The target was 8-oxo-dGTP diphosphatase from Legionella.

Target sequence: MNVAVAVIIDAEKRVLITRRPEQASYGGLWEFPGGKLELGESPVSALMREIKEEVGLDVIDCDFLGNVHYTYDQCEVNLLIYHVTHFTGHATCRESQMDLCWADLVSLPQFEFPAANMSIIHMIRQKLYSEEMA

Starting minibinder sequence: QRRERARAFFESYAREQLPGDPFGQALMVNALMALPREQGNPDAAEYVIPIKQYMRSFGLDPDEFLRRWRAYMAQ

Predicted starting complex, target first:
């Protein structure tokens, strides 16, 4: 299973996160917007489609940041993480999300995420803000 | 309670392993607290990382962590 995941960062270095609907699995937890690739779909095409559908943004440019790969219950999962470097529009909840937030990077640990998404936050810190770690 | 005891252990472990890094400590604790909620969930495949793989992503020794956690929670 391949999943495209968007790290969308605005000019004020805030990252876009959305809150899962209460009735869904992991309801009320936060996540990065994205979704599963469709048959024959490229990761970037899936990213652009899912971001438009979920939050109404038009992704213009993105760079591959890395992947998070694991096996759960004999299911192979590959999260393909993209840094969205240029987009247009205004983010809104366009599907069943409970909420959306432009969160400062330093405040992200204060939000509740599934474990896989915490691995994405770790990747953001190491690959996009490595100067702060040096 | 059991959840509170687990958080206390994760906080102590994170402070020990990531000294001087309160961001990394908070991230580690919050990630470890999420793991019990993910087990057995049929929609979890997208969000679950095996605990060993997760520990290695922070550069830590998961076998040492699991041994200490199990001992602490058995008290």
């Amino acid at each position: 299973m391949n999943v495209a995941v968007a790290v969308i960062i605005d000019a004020e270095k805030r990252v876009l996160i959305t809150r899962r609907p209460e009735q869904a699995s992991y309801g009320g937890l936060w996540e990065f917007p994205g979704g599963k690739l469709e048959l024959g779909e490229s990761p970037v095409s899936a990213l652009m489609r899912e971001i438009k559908e979920e939050v109404g943004l038009d992704v213009i440019d993105c760079d591959f940041l890395g992947n998070v790969h694991y096996t759960y219950d004999q299911c192979e999962v590959n999260l393909l993480i993209y840094h969205v470097t240029h987009f247009t529009g205004h983010a809104t909840c366009r599907e069943s999300q409970m909420d959306l937030c432009w969160a400062d990077l330093v405040s992200l640990p204060q939000f509740e995420f599934p474990a896989a998404n915490m691995s994405i936050i770790h990747m953001i810190r190491q690959k996009l803000y490595s100067e702060e770690m040096a | 309670q059991r959840r509170e005891r687990a958080r206390a252990f994760f906080e102590s472990y994170a402070r020990e392993q990531l000294p001087g890094d309160p961001f990394g400590q908070a991230l580690m604790v919050n990630a470890l607290m999420a793991l019990p909620r993910e087990q057995g969930n049929p929609d979890a495949a997208e969000y679950v990382i095996p605990i060993k793989q997760y520990m290695r992503s922070f550069g830590l020794d998961p076998d040492e962590f699991l041994r200490r956690w199990r001992a602490y929670m058995a008290q």

Every structure and binding outcome described here was computed rather than measured.

## Round 1: E46R

According to the prediction, E46R made the binder far better at holding the target. In helix 3, both residues formed a backbone hydrogen bond to target Y70, but arginine also packed against target V3. Its longer reach or reversed charge may have helped. The variant became the current lead.

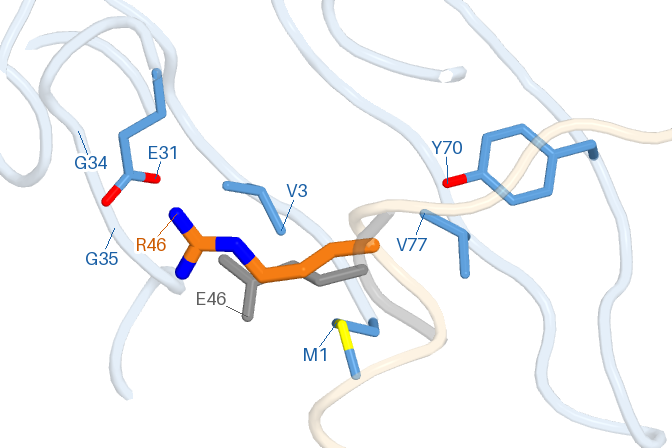
E46R near target V3, E31 and Y70, with the old side chain gray, the new one orange and target residues blue. Throughout, dashed lines are the polar contacts of just the one model drawn; the discussion ignores those that don't recur across predictions.

## Round 2: R37E, Q39D, I49K

Relative to the current lead, the R37E, Q39D and I49K variant was predicted to bind far worse. No reliable complex emerged. Binder loop residue R37 had formed a salt bridge with target E112, Q39 had grazed target Y72, and I49 in helix 3 had rested on target A115 and A116. Charge repulsion or a buried lysine could have been responsible.

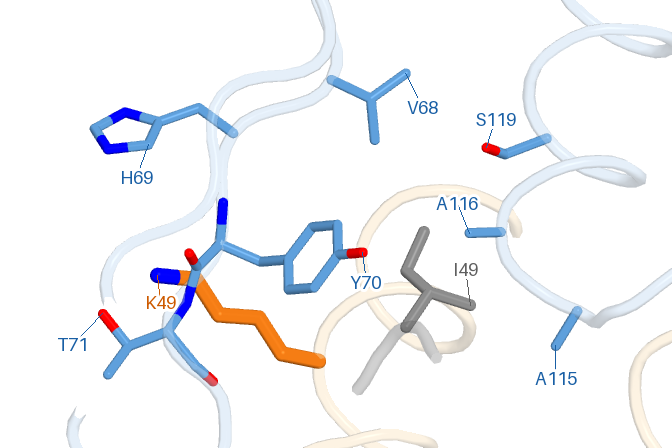
I49K laid onto the earlier pose, near target Y70, A115 and A116.

## Round 3: F23A, N30M, Q53P

Benchmarked against the current lead, the F23A, N30M and Q53P variant ranked much lower for predicted binding. In helix 2, F23 had covered target V106, P109, I121, R125 and M133, whereas alanine only brushed P109 and R125. The other replacements removed hydrogen bonds to the target backbone at P109 and H69, and proline may have strained helix 3. These effects could not be separated.

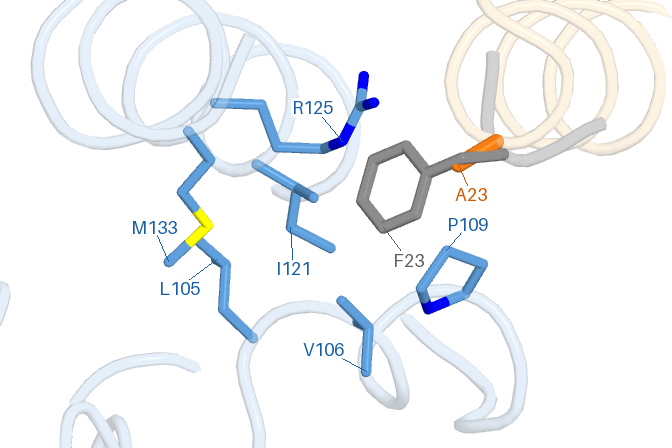
F23A beside target V106, P109, I121 and R125.

## Round 4: A34L

A34L was predicted to improve binding. Alanine in helix 2 had scarcely reached target F113 and A115, while leucine packed against target P114, suggesting that the larger nonpolar side chain closed a gap. A34L joined E46R in the current lead.

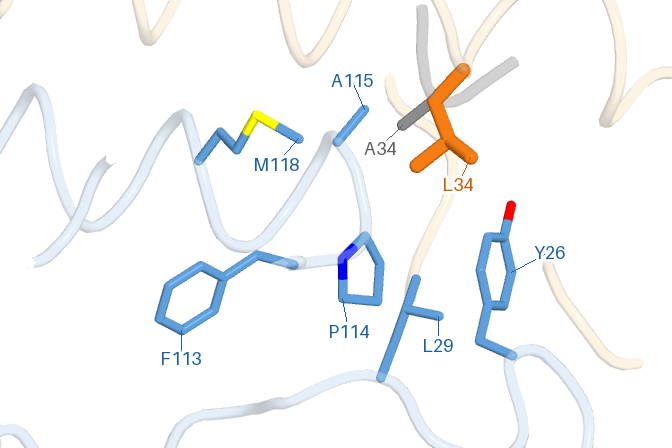
A34L beside target F113, P114 and A115.

## Round 5: V48W

With V48W, the modelled association with the target seemed to deteriorate sharply. Valine in helix 3 had sat against target Y26 and Y72, but the variant could not be placed with confidence. Tryptophan was perhaps too bulky for that space.

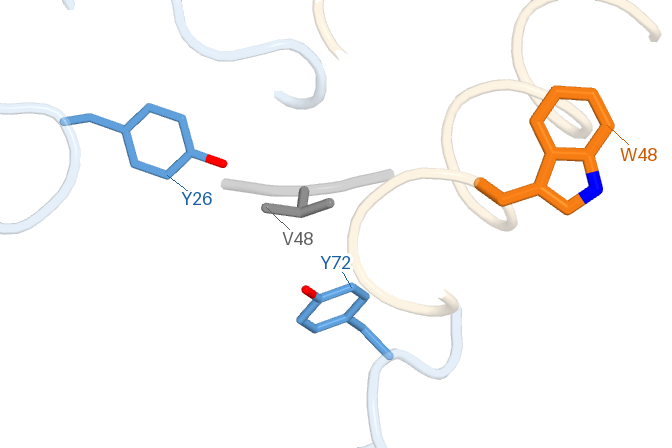
V48W laid onto the earlier pose, beside target Y26 and Y72.

## Round 6: R46V

R46V was predicted to make the binder worse at holding the target. In the current lead, R46 touched target V3 and formed a salt bridge with target E31. Valine kept the backbone hydrogen bond to target Y70 and met target M1 instead. Losing the charge pair plausibly explained the decline, and arginine stayed.

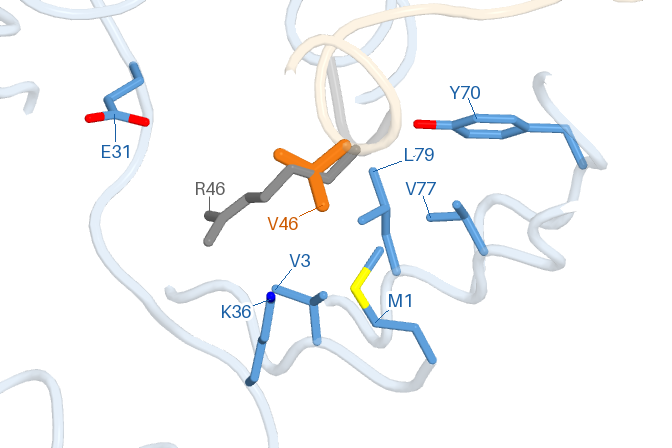
R46V near target M1, V3, E31 and Y70.

## Round 7: F23E, L34S, Y47D

Compared with the current lead, the F23E, L34S and Y47D variant was computed to bind much more weakly. It had no dependable pose. Y47 in helix 3 had hydrogen-bonded to target R20 and E31 and packed against them, as well as target Y26 and P114. With binder F23 and L34 also made polar, the loss of nonpolar packing was a likely cause.

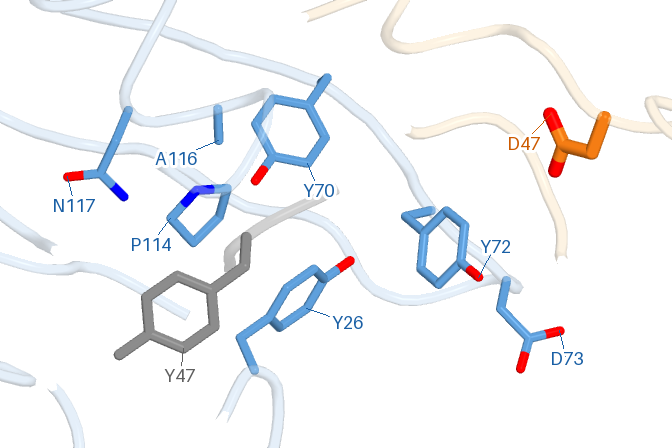
Y47D laid onto the earlier pose, near target Y26, P114 and A116.

## Round 8: Y47I

Set against the current lead, the Y47I variant ranked far lower for predicted binding. No trustworthy arrangement was found. Isoleucine lacked the ring and hydroxyl that tyrosine had presented to target R20, Y26 and E31, which suggested that this version of the binder depended on them.

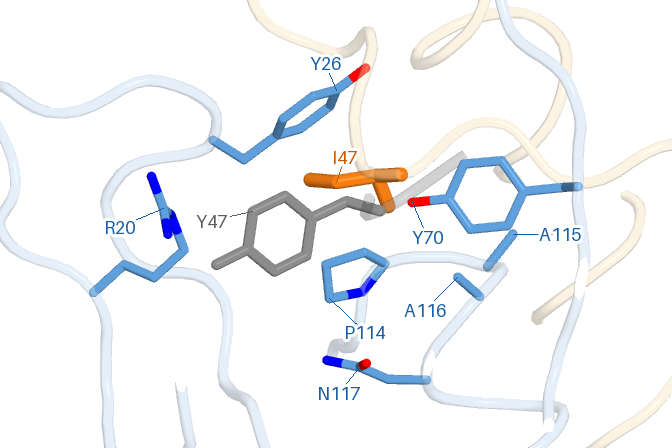
Y47I near target R20, Y26 and P114.

## Round 9: L27Y, A31Y, A44W

Together, L27Y, A31Y and A44W were predicted to impair binding severely. In helix 2, L27 had contacted target I121 and H122, and A31 target M118, while A44 in helix 3 had met target Y26. The variant gave no convincing complex, possibly because the large aromatic rings crowded these sites.

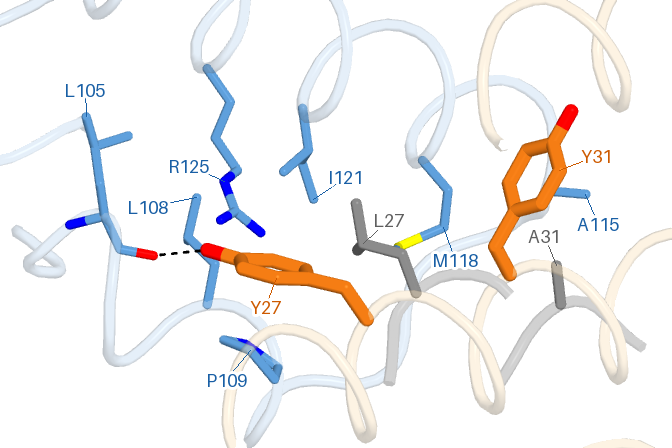
L27Y and A31Y near target P109, M118 and I121.

## Round 10: A31L

With A31L, the predicted association seemed to weaken greatly. The binder's alanine had lain directly against M118 on a target helix, and with leucine its placement became uncertain. There was apparently little room beyond a methyl group, consistent with the variant containing A31Y.

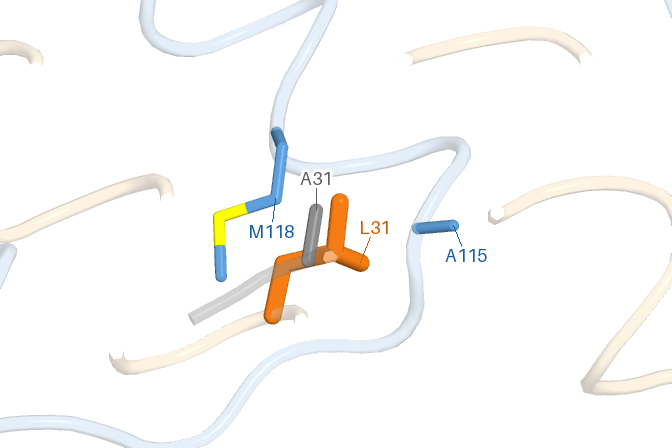
A31L beside target A115 and M118.

## Round 11: L34R

According to the prediction, L34R left the binder far worse at holding the target. Leucine had rested on target P114, whereas the arginine variant found no reliable pose. A long, charged side chain presumably suited the nonpolar proline ring poorly.

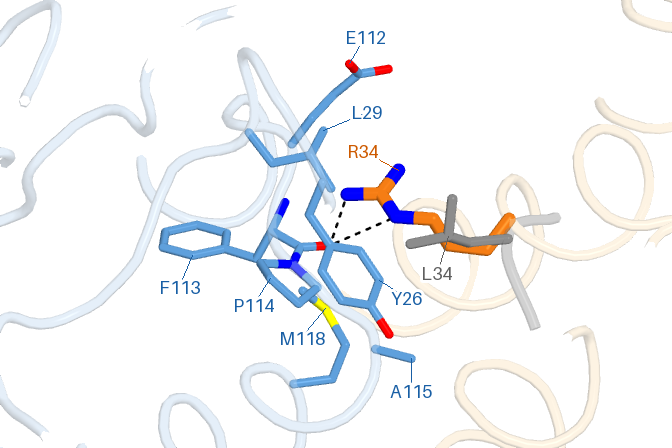
L34R near target L29, E112 and P114.

## Round 12: I49L

Relative to the current lead, the I49L variant was predicted to bind far worse. Isoleucine had packed against target A115 and A116, but leucine met target T71 in a shifted pose. Binder L27 gained target P109, while L27, A31 and A44 lost target H122, M118 and Y26, respectively. Since the two side chains were isomers, branching appeared to matter.

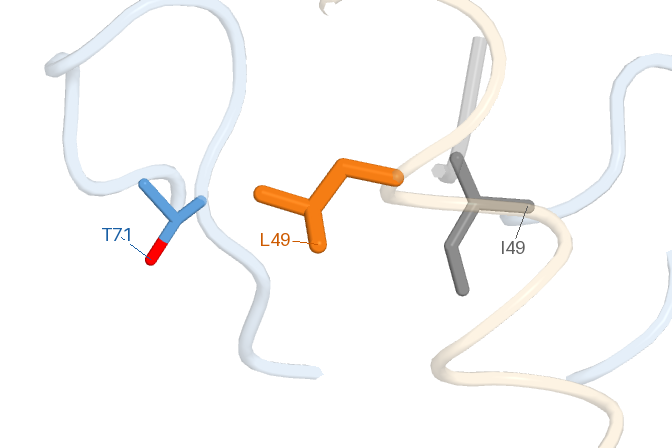
I49L beside target T71, with the old binder laid onto the new pose.

## Round 13: D21K

Benchmarked against the current lead, the D21K variant ranked far lower for computed binding. Aspartate in a binder loop had formed a salt bridge with target R125, and lysine put a like charge there instead. The pose shifted, gaining contacts with target Y72 but losing some with H122, M118 and Y26. Repulsion was the likely trigger.

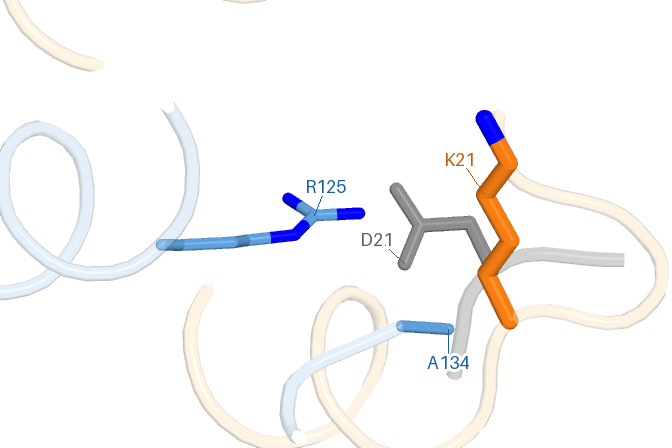
D21K near target R125 and A134.

## Round 14: R46L, I49L, Q53L

R46L, I49L and Q53L, all in helix 3, were computed to impair binding greatly. The complex could not be modelled confidently. Leucine side chains could supply neither the salt bridge to target E31 nor the hydrogen bond to the backbone of target H69, although I49L alone had already produced a large predicted loss.

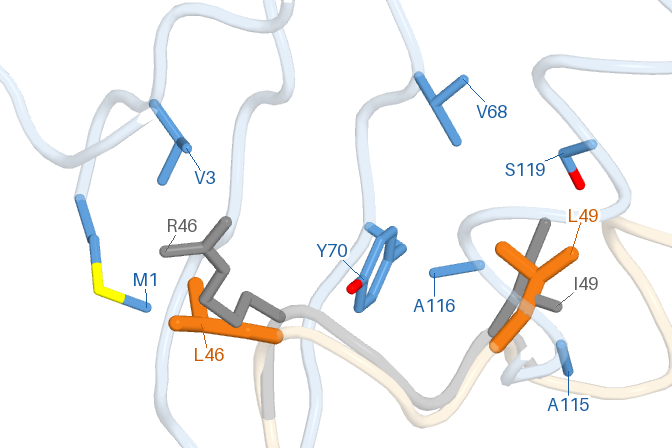
R46L and I49L near target V3, Y70, A115 and A116.

## Round 15: F23E, V48L, S57Q

With F23E, V48L and S57Q, the modelled association seemed to deteriorate markedly. No secure pose remained. Glutamate was plausibly a poor match for the nonpolar target patch around V106, P109 and I121. However, binder V48 had touched target Y26 and Y72, and S57 had made a backbone hydrogen bond to target H122, so no single replacement could be blamed.

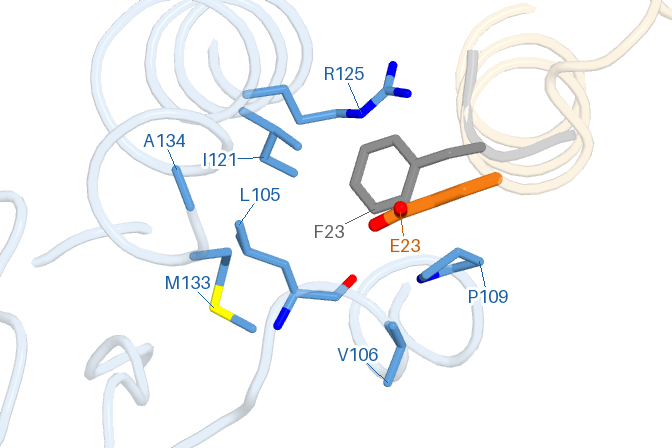
F23E near target V106, P109, I121 and R125.

## Round 16: L34A, Y47I, Y54L

L34A, Y47I and Y54L together were predicted to make the binder better at holding the target, and the variant became the current lead. The pose shifted: binder A34 had no stable contact, I47 only grazed target A115, and L54 in helix 3 kept tyrosine's packing against target M118 and S119. Binder F23 gained target L105, L27 gained target P109, and N30 added a hydrogen bond to the backbone of target F111. Meanwhile, binder N30, A44 and A45 lost target M118, Y26 and Y70, respectively.

Y47I had fared badly alone, and L34A undid an earlier gain. The new pose may have made the old contacts dispensable, but Y54L was never tried alone and could not be given the credit.

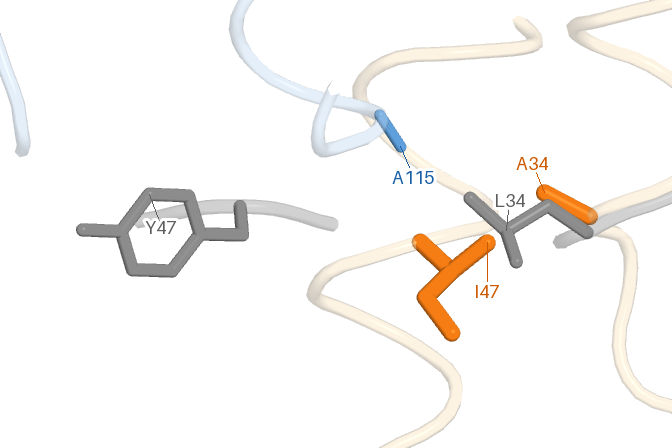
Y47I and L34A with target A115, the old binder laid onto the new pose.

## What the predictions favored

The best design overall carried E46R, Y47I and Y54L, and ranked far above the start for predicted binding, with a confidently modelled interface.

Final sequence: QRRERARAFFESYAREQLPGDPFGQALMVNALMALPREQGNPDAARIVIPIKQLMRSFGLDPDEFLRRWRAYMAQ

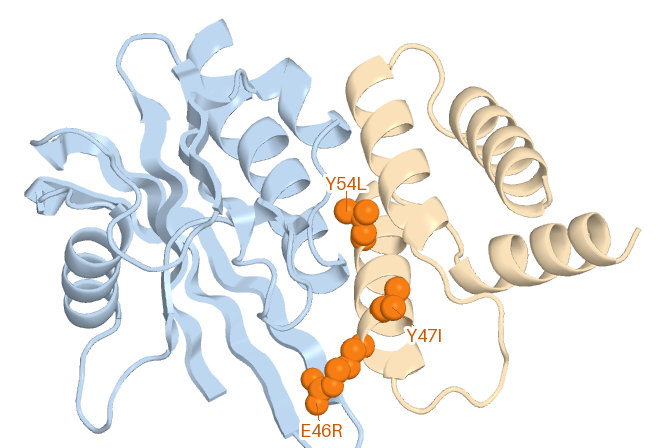
The final complex, with the target pale blue, the binder pale orange and side chains that differ from the start as orange spheres.

Against the target's helices, the predictions favored an acidic binder residue at 21 opposite target R125, and large nonpolar residues at 23 and 27 over target P109 and I121. They also favored a hydrogen-bonding side chain at 30 and a small one at 31, against target M118.

In helix 3, the preferred design placed arginine at 46 and isoleucine at 49 against target strand residue Y72. Binder P50 and I51 covered target A115, and polar Q53 bonded to the backbone of target H69. Nonpolar L54 met target M118 and S119, while binder S57 and F58 engaged target H122.

The predictions argued against positive charge at 21 or 34, added bulk at 31, tryptophan at 48 and altered branching at 49. Preferences at 34 and 47 depended on context: leucine and tyrosine were favored in the earlier pose, while alanine and isoleucine sufficed in the shifted one.